# Side-chain requirements for an antibody Fv against a putative adenylyl-sulfate kinase

A surface that mixes hydrophobic and charged side chains poses a double problem: a binder must cover the nonpolar groups while compensating any charge it removes from water. The largely helical site considered here, on a putative bacterial adenylyl-sulfate kinase, is such a surface. All structures and outcomes below are computational predictions, with no binding measurements behind them.

Target sequence: MVIWMTGISGAGKTTIANSIIKSYKHKFPNLVNLDGDVIRQMYEDDLGYEEKDRIRQIKRIQKLCLFLENQNLIVIVSALYSNTELMDWNRKNFSEYFEIYLKATIDLVKERDPKGIYEKFAKGEEKNLVGLDIAWHEPKKPNLVIDMDKTKSFSDVKKNIIKNLHFLK

Starting Fv: VH: EVQLVQSGAEVKKPGESLKISCKGSGYNFTWSWIGWVRQMPGKGLEWMGIIIPDLSLTRYSPSFQGQVTISADKSITTAYLQWSSLKASDTAMYYCARFDLIKGFDYWGQGTLVTVSS VL: DIVMTQTPLSSPVTLGQPASISCRSSQSVTDDRLYIELSWLQQRPGQPPRLLIWDADYRASGVPDRFSGSGAGTDFTLKISRVEAEDVGVYYCMQDYVFPLTFGGGTKVEIK

Folding the sequences together gives this model.
């Protein structure tokens, strides 16, 4: 099973994925967390943040997910970049797929700015941010949409996700 | 600087066991995939199998399933290829290579020549 | 299994002239043009293989621009615009679209 969490930087993907792993890994030892930023570090940051390289980053994550699913692992993914073709590939190729969209406005993620990247962009020290100088392609067919602008805590978001993931019961 | 350093050449007799090694450095060994490739004398390349060391996950080519064992020791950043009983037909050059999911085999070891003769 | 067929088996080339190597897969190694799972390797005499081209047309780091790749679906080509003495060796295509990973039979490039 592949659980794919997408949204712009600062939407809460990593925080929520890590919290789910912390709560359930000992009950489900076959649960694996694939964070897009961690995957970049594992490959010596050989891919940039331009749209071509963002597509390649997603392709890399997709192939790893396919391999891990075929080994009977349950994979939680935190991945930023999205487009219709990439999400359609997920639905076609994974045996069991659940897509979560953490929807957040640019204003919200600028306020949170957990990585400091939006501040750097405003200073001209950063480029290739999705939702600013790279177009955000909102997922068209997510299984679950969570409006992060209307949510008061990540705990409530986690509870909503868990309610929709029947294997965690 | 990614490097893969393999153990030295081996001369063996049929029926003997053998374990050859591939030590990786200059990258994150734990999550990197290591593949093994055979090249028989004067022949092309054959994929034998692959391992993700941290997950202890292996995938074998159907031609090599049950013929060899691929393993790793992440504490010393080393992958292994192992035979329980060598055959003369196992005489070949054996390469380890780092497998990148989008680039394929992007870094190769120097090779280990295995000679099996009576 | 995907069978990778290379042509020609041997390519003797005059120094400074172009070379062209073909690779054909028994089924597509491309999905929606986003997923081109084809690489080219060079093996110089007495040396391990070396990555030249990935994703069908992307040169690996340190590969001279006289090497270029093209193709999609089942048909792929490696070109050397002007063959140099150091280009002597065997060239392999490889697919990583599905397991098992498979190589072409190789094309030997020689100076005549």
């Amino acid at each position: 099973m592949v659980i794919w969490m997408t949204g712009i930087s600062g939407a809460g993907k990593t925080t929520i994925a890590n919290s789910i792993i912390k709560s359930y890994k000992h009950k489900f030892p076959n649960l694996v967390n694939l964070d897009g930023d961690v995957i970049r570090q594992m490959y010596e940051d050989d891919l940039g943040y331009e749209e071509k390289d963002r597509i390649r980053q997603i392709k890399r994550i997709q192939k790893l997910c396919l391999f891990l699913e075929n080994q009977n692992l349950i994979v939680i993914v935190s991945a930023l970049y999205s487009n219709t073709e990439l999400m359609d590939w997920n639905r076609k190729n994974f045996s069991e797929y659940f897509e979560i969209y953490l929807k957040a406005t640019i204003d919200l993620v600028k306020e949170r700015d957990p990585k400091g990247i939006y501040e750097k962009f405003a200073k001209g020290e950063e480029k290739n941010l999705v939702g600013l100088d790279i177009a955000w392609h909102e997922p068209k067919k997510p299984n679950l949409v969570i409006d992060m602008d209307k949510t008061k805590s990540f705990s409530d978001v986690k509870k909503n996700i868990i309610k929709n993931l029947h294997f965690l019961k | 600087e990614v490097q893969l350093v393999q153990s030295g050449a081996e001369v063996k007799k049929p029926g003997e066991s053998l374990k050859i090694s591939c030590k990786g450095s200059g990258y994150n060994f734990t999550w990197s995939w290591i593949g093994w490739v055979r090249q028989m004398p004067g022949k092309g390349l054959e994929w034998m199998g692959i391992i993700i060391p941290d997950l202890s996950l292996t995938r074998y080519s159907p031609s090599f399933q049950g013929q060899v064992t691929i393993s790793a020791d992440k504490s010393i950043t080393t992958a292994y290829l192992q035979w329980s009983s060598l055959k003369a037909s196992d005489t070949a050059m054996y390469y380890c290579a780092r497998f990148d999911l989008i680039k394929g085999f992007d870094y190769w070891g120097q090779g280990t020549l295995v000679t099996v003769s009576s | 299994d995907i069978v990778m067929t290379q042509t020609p088996l041997s390519s003797p080339v005059t120094l400074g002239q172009p070379a062209s190597i073909s690779c054909r897969s028994s089924q597509s190694v491309t999905d929606d043009r986003l997923y081109i799972e084809l690489s080219w390797l060079q093996q110089r005499p007495g040396q391990p293989p070396r990555l030249l081209i990935w994703d069908a047309d992307y040169r690996a780091s340190g590969v001279p621009d006289r090497f270029s790749g093209s193709g999609a679906g089942t048909d792929f080509t490696l070109k050397i615009s002007r063959v140099e003495a150091e280009d002597v060796g065997v060239y392999y295509c490889m697919q990583d679209y599905v397991f098992p990973l498979t190589f072409g039979g190789g094309t030997k490039v020689e100076i005549k």

Numbering is sequential along each chain and follows no antibody scheme. Each design is compared with the baseline, the best variant up to that point.

## 1. Light-chain D32S

Serine replaces light-chain D32 in CDR-L1, whose contacts are unknown because the starting Fv cannot be placed reliably. The design ranks better and becomes the baseline. The serine only grazes target E85, so the benefit may come from removing a negative charge near that carboxylate.

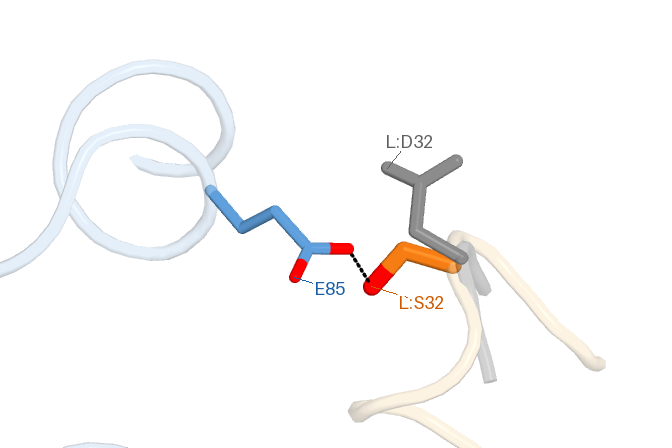
Light-chain D32S beside target E85, with the old side chain gray, the new one orange and target residues blue. Here and below, any dashes link polar atoms that lie close in one sampled model; a bond that most other predictions lack is treated as absent in the text.

## 2. Heavy-chain I52L

Heavy-chain I52 in CDR-H2 rests against target F67 and is exchanged for its isomer, leucine. The replacement is predicted to be strongly deleterious. No reliable binding mode remains, suggesting that packing here depends on the β-branched shape of isoleucine.

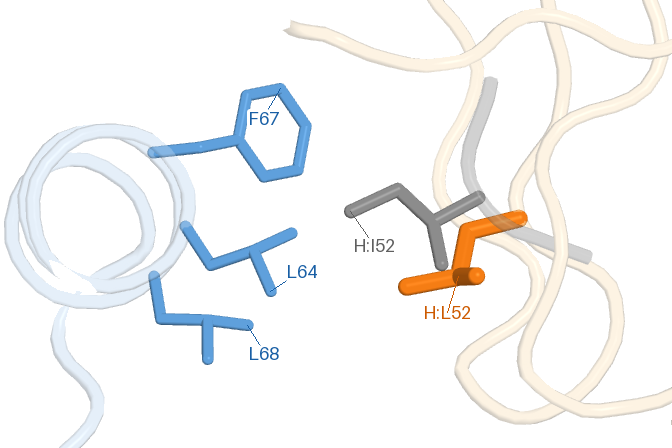
Heavy-chain I52L with target L64, F67 and L68.

## 3. Light-chain E37R

Arginine reverses the charge of light-chain E37, a CDR-L1 residue salt-bridged to target K63. This design ranks far worse. Its orientation is uncertain, plausibly because an attractive pair becomes two neighbouring cations.

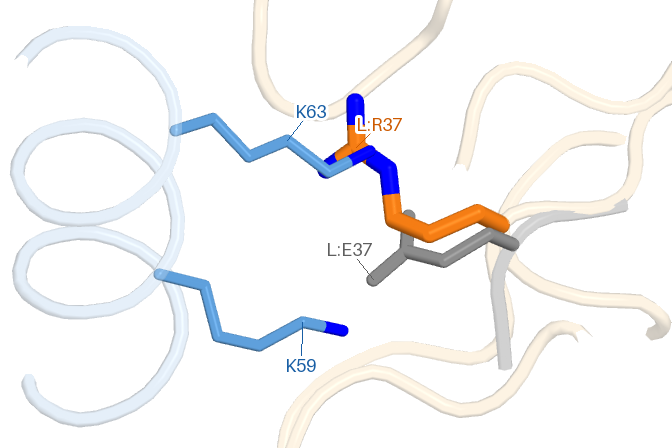
Light-chain E37R, laid onto the earlier pose, with target K59 and K63.

## 4. Heavy-chain R98Y and light-chain R33Y

Tyrosine replaces both heavy-chain R98 in CDR-H3, which pairs with target E44, and light-chain R33 in CDR-L1, which brushes target E85. Together they rank far worse, and no dependable complex emerges. Loss of the salt bridge to E44 is a reasonable explanation, although the two effects cannot be separated.

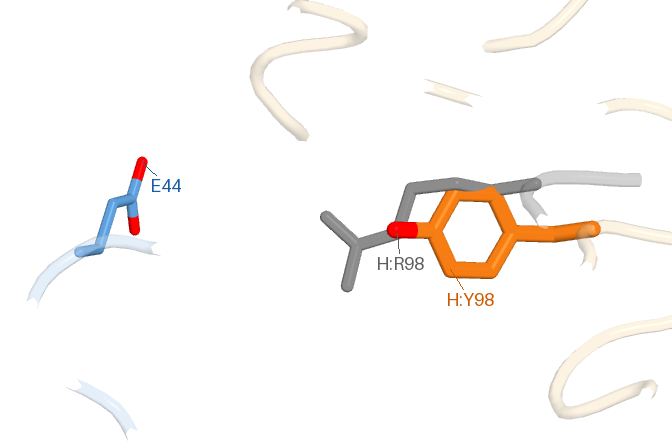
Heavy-chain R98Y with target E44.

## 5. Heavy-chain R59E and light-chain D31R

Two charges are reversed. Heavy-chain R59 in CDR-H2 lies against target F67, while light-chain D31 in CDR-L1 touches target W89 and forms a salt bridge with target K92. The combination is predicted to be deleterious and leaves the pose unresolved. Arginine may be repelled by K92, but this design alone cannot implicate either replacement.

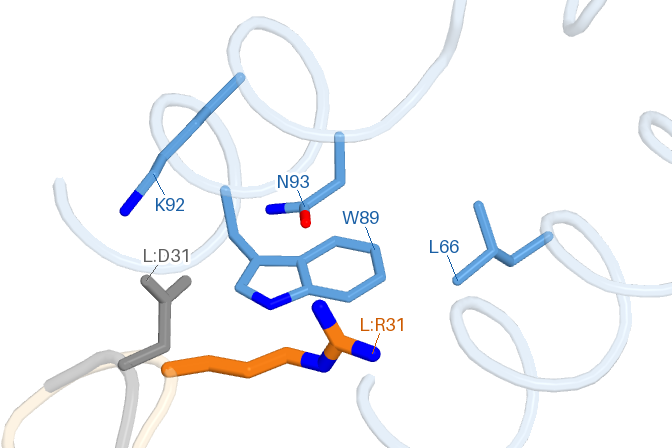
Light-chain D31R, laid onto the earlier pose, with target L66, W89, K92 and N93.

## 6. Light-chain Y35S

Light-chain Y35 in CDR-L1 contacts target K59, Q62, L86 and W89 and hydrogen-bonds to Q62. With serine in its place, the design ranks far worse and has no well-defined pose. Serine retains a hydroxyl, but probably lacks the reach and surface to do the work of the aromatic ring.

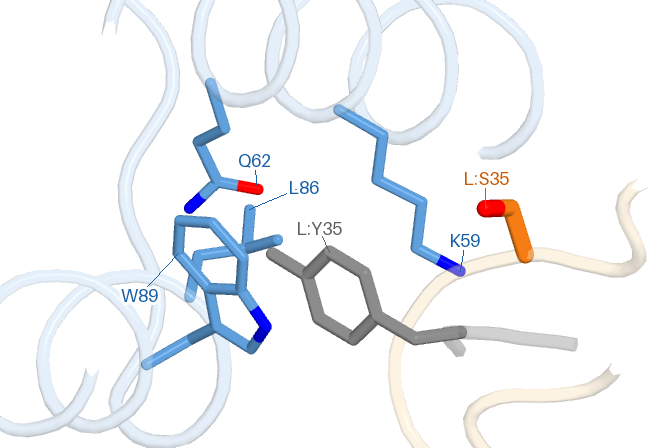
Light-chain Y35S with target K59, Q62, L86 and W89.

## 7. Heavy-chain W33F and light-chain E37D

Smaller relatives replace heavy-chain W33 in CDR-H1, which covers target L64 and F67, and light-chain E37, the partner of target K63. The design ranks far better, and both replacements enter the baseline.

Each new residue keeps its predecessor's partners. Elsewhere, heavy-chain R98 meets target Y43, light-chain D31 pairs with target K59, and light-chain D96 gains a backbone hydrogen bond with target K63. Heavy-chain L57 and I102 lose contact with target F67 and R56, respectively, and light-chain L34 loses a hydrogen bond to target K59. Smaller side chains may let the surfaces settle together more comfortably, but neither can be credited alone.

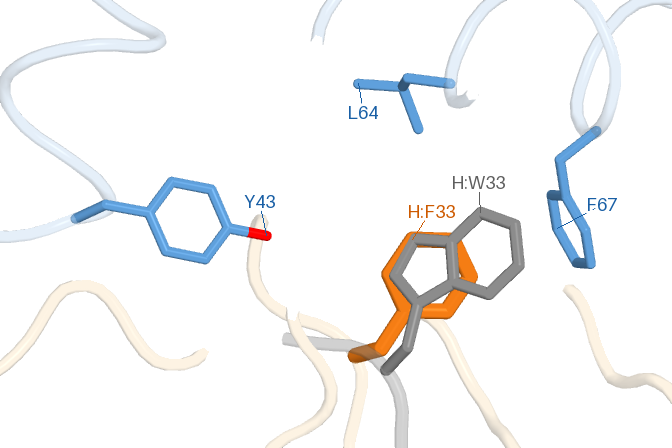
Heavy-chain W33F with target Y43, L64 and F67.

## 8. Heavy-chain L101I

Isoleucine replaces heavy-chain L101 in CDR-H3, which touches target K63 and L64 and makes a backbone hydrogen bond with K63. The change is predicted to be neutral, so leucine stays. Those interactions persist and target R60 is added, while heavy-chain R98 leaves target Y43. Either aliphatic shape appears to fit.

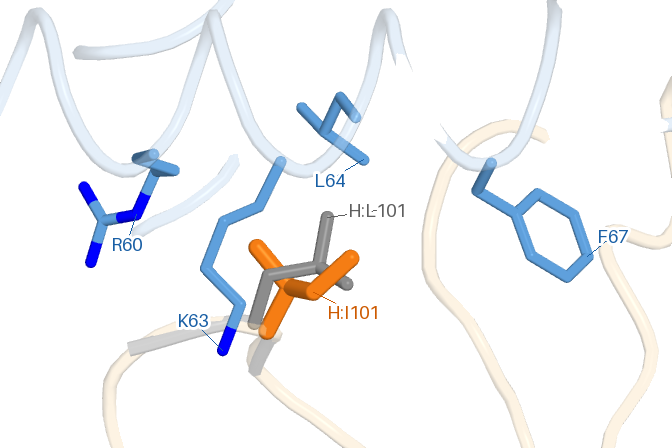
Heavy-chain L101I with target R60, K63, L64 and F67.

## 9. Heavy-chain R59E

Heavy-chain R59, still against target F67, now becomes glutamate on its own. The ranking is essentially unchanged, and the baseline keeps arginine. Glutamate only skims target F67 and Q71, but heavy-chain L57 and T58 engage those respective residues, perhaps in compensation. Light-chain D31 loses its salt bridge to target K59. This tolerance points to light-chain D31R as the likelier liability in design 5, although the baselines differ.

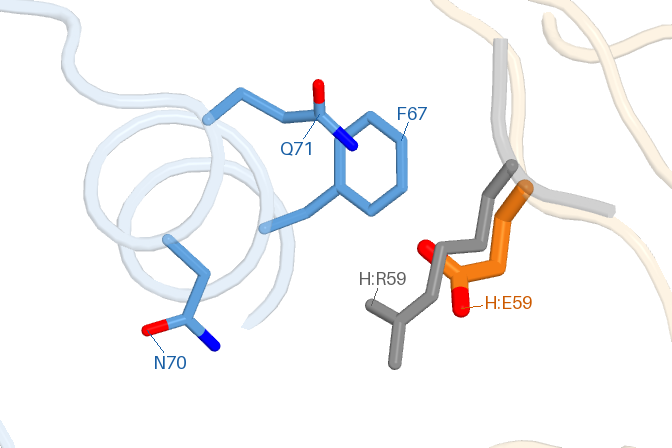
Heavy-chain R59E with target F67, N70 and Q71.

## 10. Heavy-chain W31E

Glutamate replaces heavy-chain W31, a CDR-H1 residue lying on target L34 and M42. The result ranks worse. Of those contacts only M42 survives, and heavy-chain N28 and R98 lose target M42 and Y43, respectively. A carboxylate is presumably a poor substitute for a broad indole on this nonpolar patch.

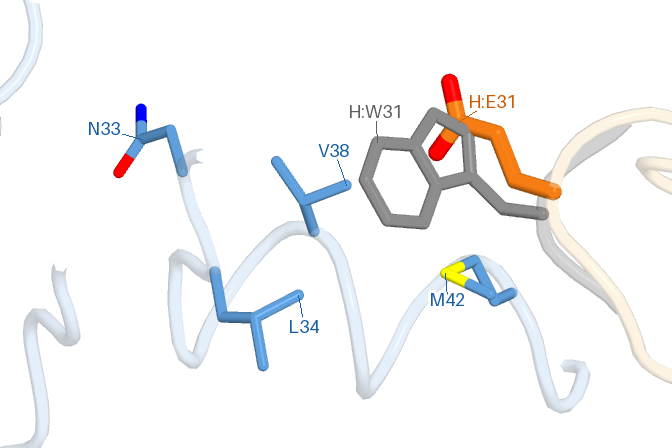
Heavy-chain W31E with target N33, L34, V38 and M42.

## 11. Heavy-chain F29I

Heavy-chain F29 in CDR-H1, which has no persistent target contact, becomes isoleucine. The replacement is predicted to be beneficial and is carried forward.

Isoleucine likewise makes no lasting contact. However, heavy-chain W31 trades target L34 for I39 and L64, heavy-chain T58 gains a backbone hydrogen bond with target Q71, and heavy-chain N28 releases target M42. The effect is probably indirect, with altered loop packing repositioning the tryptophan.

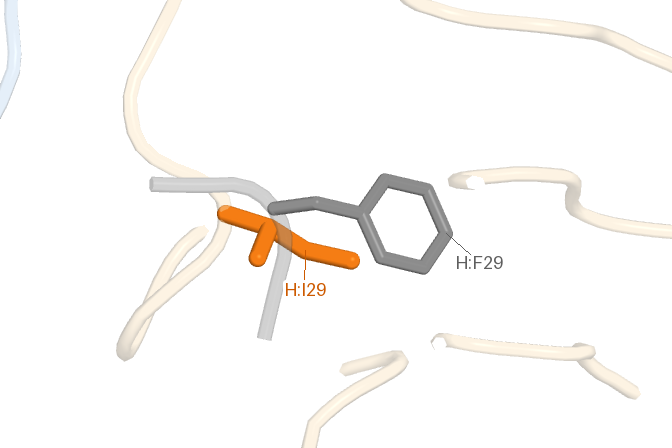
Heavy-chain F29I, with no target residue near enough to draw.

## 12. Heavy-chain D100V

Valine replaces heavy-chain D100 in CDR-H3, which touches target Y43 and pairs with target R60 while lying near the like-charged target D46. The design ranks far worse. Valine keeps the Y43 contact but cannot form the salt bridge, and surrounding packing shifts, with heavy-chain I50 and L57 leaving target F67 and L73. The attraction to R60 apparently outweighs any repulsion from D46.

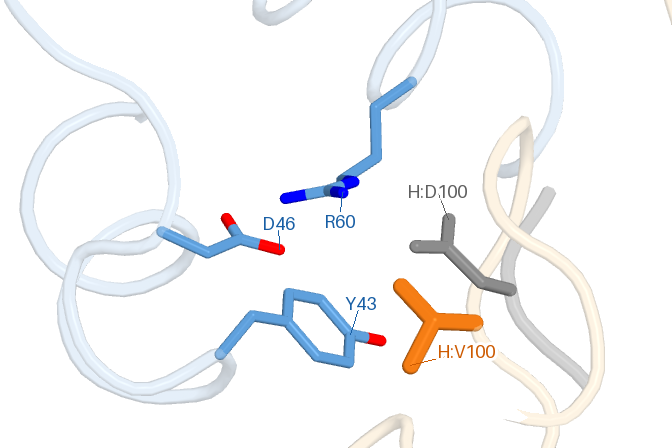
Heavy-chain D100V with target Y43, D46 and R60.

## 13. Heavy-chain R98F and light-chain D37E

Phenylalanine replaces heavy-chain R98, which contacts target Y43 and pairs with target E44, while light-chain D37, salt-bridged to target K63, reverts to glutamate. The pair is predicted to be deleterious. Glutamate preserves its salt bridge, whereas phenylalanine finds no steady partner and heavy-chain V2 loses target E44. This suggests a cost for removing arginine, though the longer acid may also contribute.

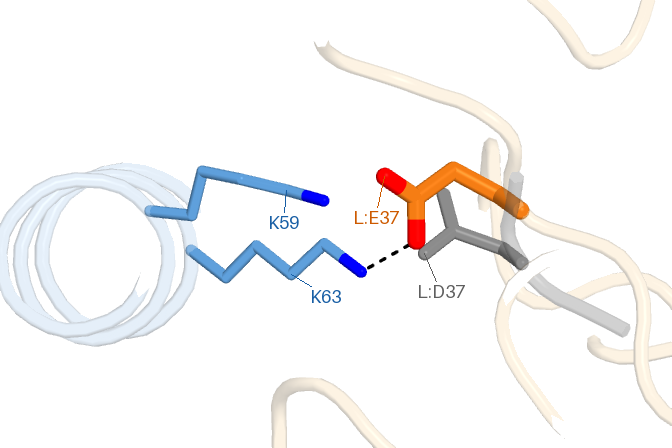
Light-chain D37E with target K59 and K63.

## 14. Heavy-chain I102K

Heavy-chain I102 in CDR-H3 sits against target K59 and R60. Replacing it with lysine gives a design that ranks far worse. The Fv adopts a different pose, in which the lysine has no consistent contact. Isoleucine likely suits the hydrocarbon stems of these basic residues, whose charged tips would repel another cation.

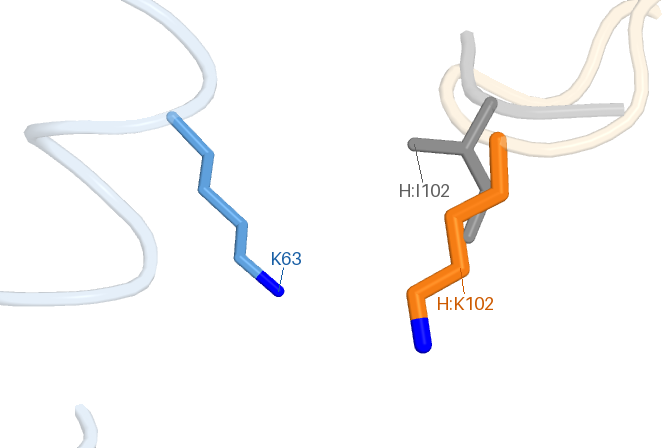
Heavy-chain I102K with target K63, the old binder laid onto the new pose.

## 15. Heavy-chain R98P and F99M

Proline replaces heavy-chain R98, the partner of target Y43 and E44, and methionine replaces heavy-chain F99, which only just reaches Y43. A strongly deleterious effect is predicted. Methionine remains marginal, proline makes no stable contact, and heavy-chain W31 loses target I39 and L68. Proline may distort CDR-H3 besides removing the salt bridge, but its share of the effect is not isolated.

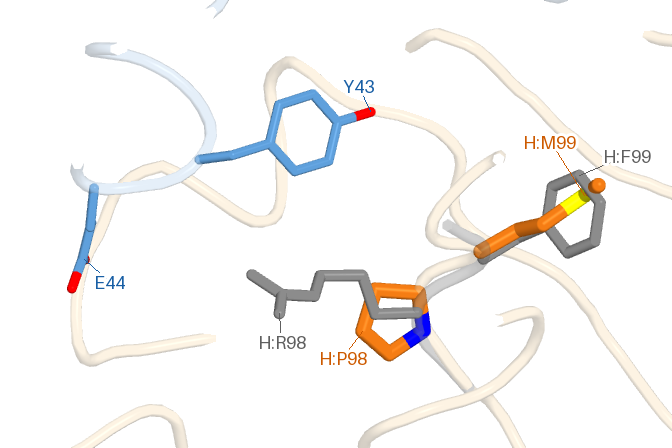
Heavy-chain R98P and F99M with target Y43 and E44.

## 16. Light-chain Y35N

Asparagine replaces light-chain Y35, which in this baseline lies against target K59 and W89 and hydrogen-bonds to target Q62. The variant ranks far worse. Asparagine retains only the K59 contact. As with serine, a small polar group seems unable to span the space that tyrosine fills.

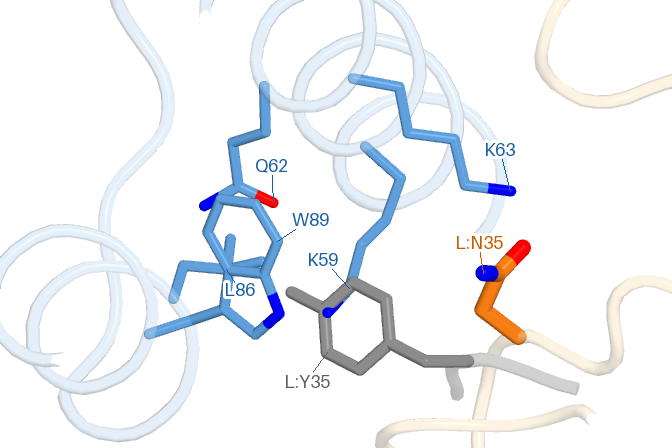
Light-chain Y35N with target K59, Q62, K63, L86 and W89.

## The final design and the preferences of the site

Design 11 is the best overall, combining heavy-chain F29I and W33F with light-chain D32S and E37D. It ranks far better than the start, and its interface is predicted with confidence.

Final Fv: VH: EVQLVQSGAEVKKPGESLKISCKGSGYNITWSFIGWVRQMPGKGLEWMGIIIPDLSLTRYSPSFQGQVTISADKSITTAYLQWSSLKASDTAMYYCARFDLIKGFDYWGQGTLVTVSS VL: DIVMTQTPLSSPVTLGQPASISCRSSQSVTDSRLYIDLSWLQQRPGQPPRLLIWDADYRASGVPDRFSGSGAGTDFTLKISRVEAEDVGVYYCMQDYVFPLTFGGGTKVEIK

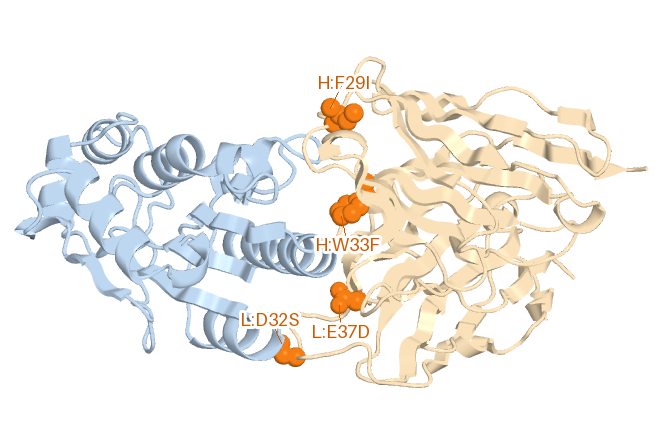
The final complex, with the target pale blue, the binder pale orange and side chains that differ from the start as orange spheres.

On the nonpolar part of the site, the predictions favor well-fitted hydrophobic groups. Heavy-chain W31 spreads over target V32, I39, M42, L64 and L68, apparently helped by isoleucine at heavy-chain position 29. Heavy-chain F33, I50 and I52 gather with light-chain F99 around target F67. Light-chain Y35 supplies both a ring for target K59 and W89 and a hydrogen bond for target Q62.

At the charged positions, they favor complementary partners: heavy-chain R98 for target E44, heavy-chain D100 for target R60, and an acid at light-chain position 37 for target K63. Heavy-chain K103 and light-chain D55 and D96 add modelled salt bridges to target D46, K59 and K63, respectively, although their importance is untested.

Heavy-chain positions 59 and 101 tolerate the single replacements examined. The predictions argue against cations facing target K59, R60 and K63, acids at heavy-chain position 31 or light-chain position 32, removal of the heavy-chain D100 charge, and small polar substitutes for light-chain Y35. At heavy-chain position 52, they disfavor even the shift in branching from isoleucine to leucine.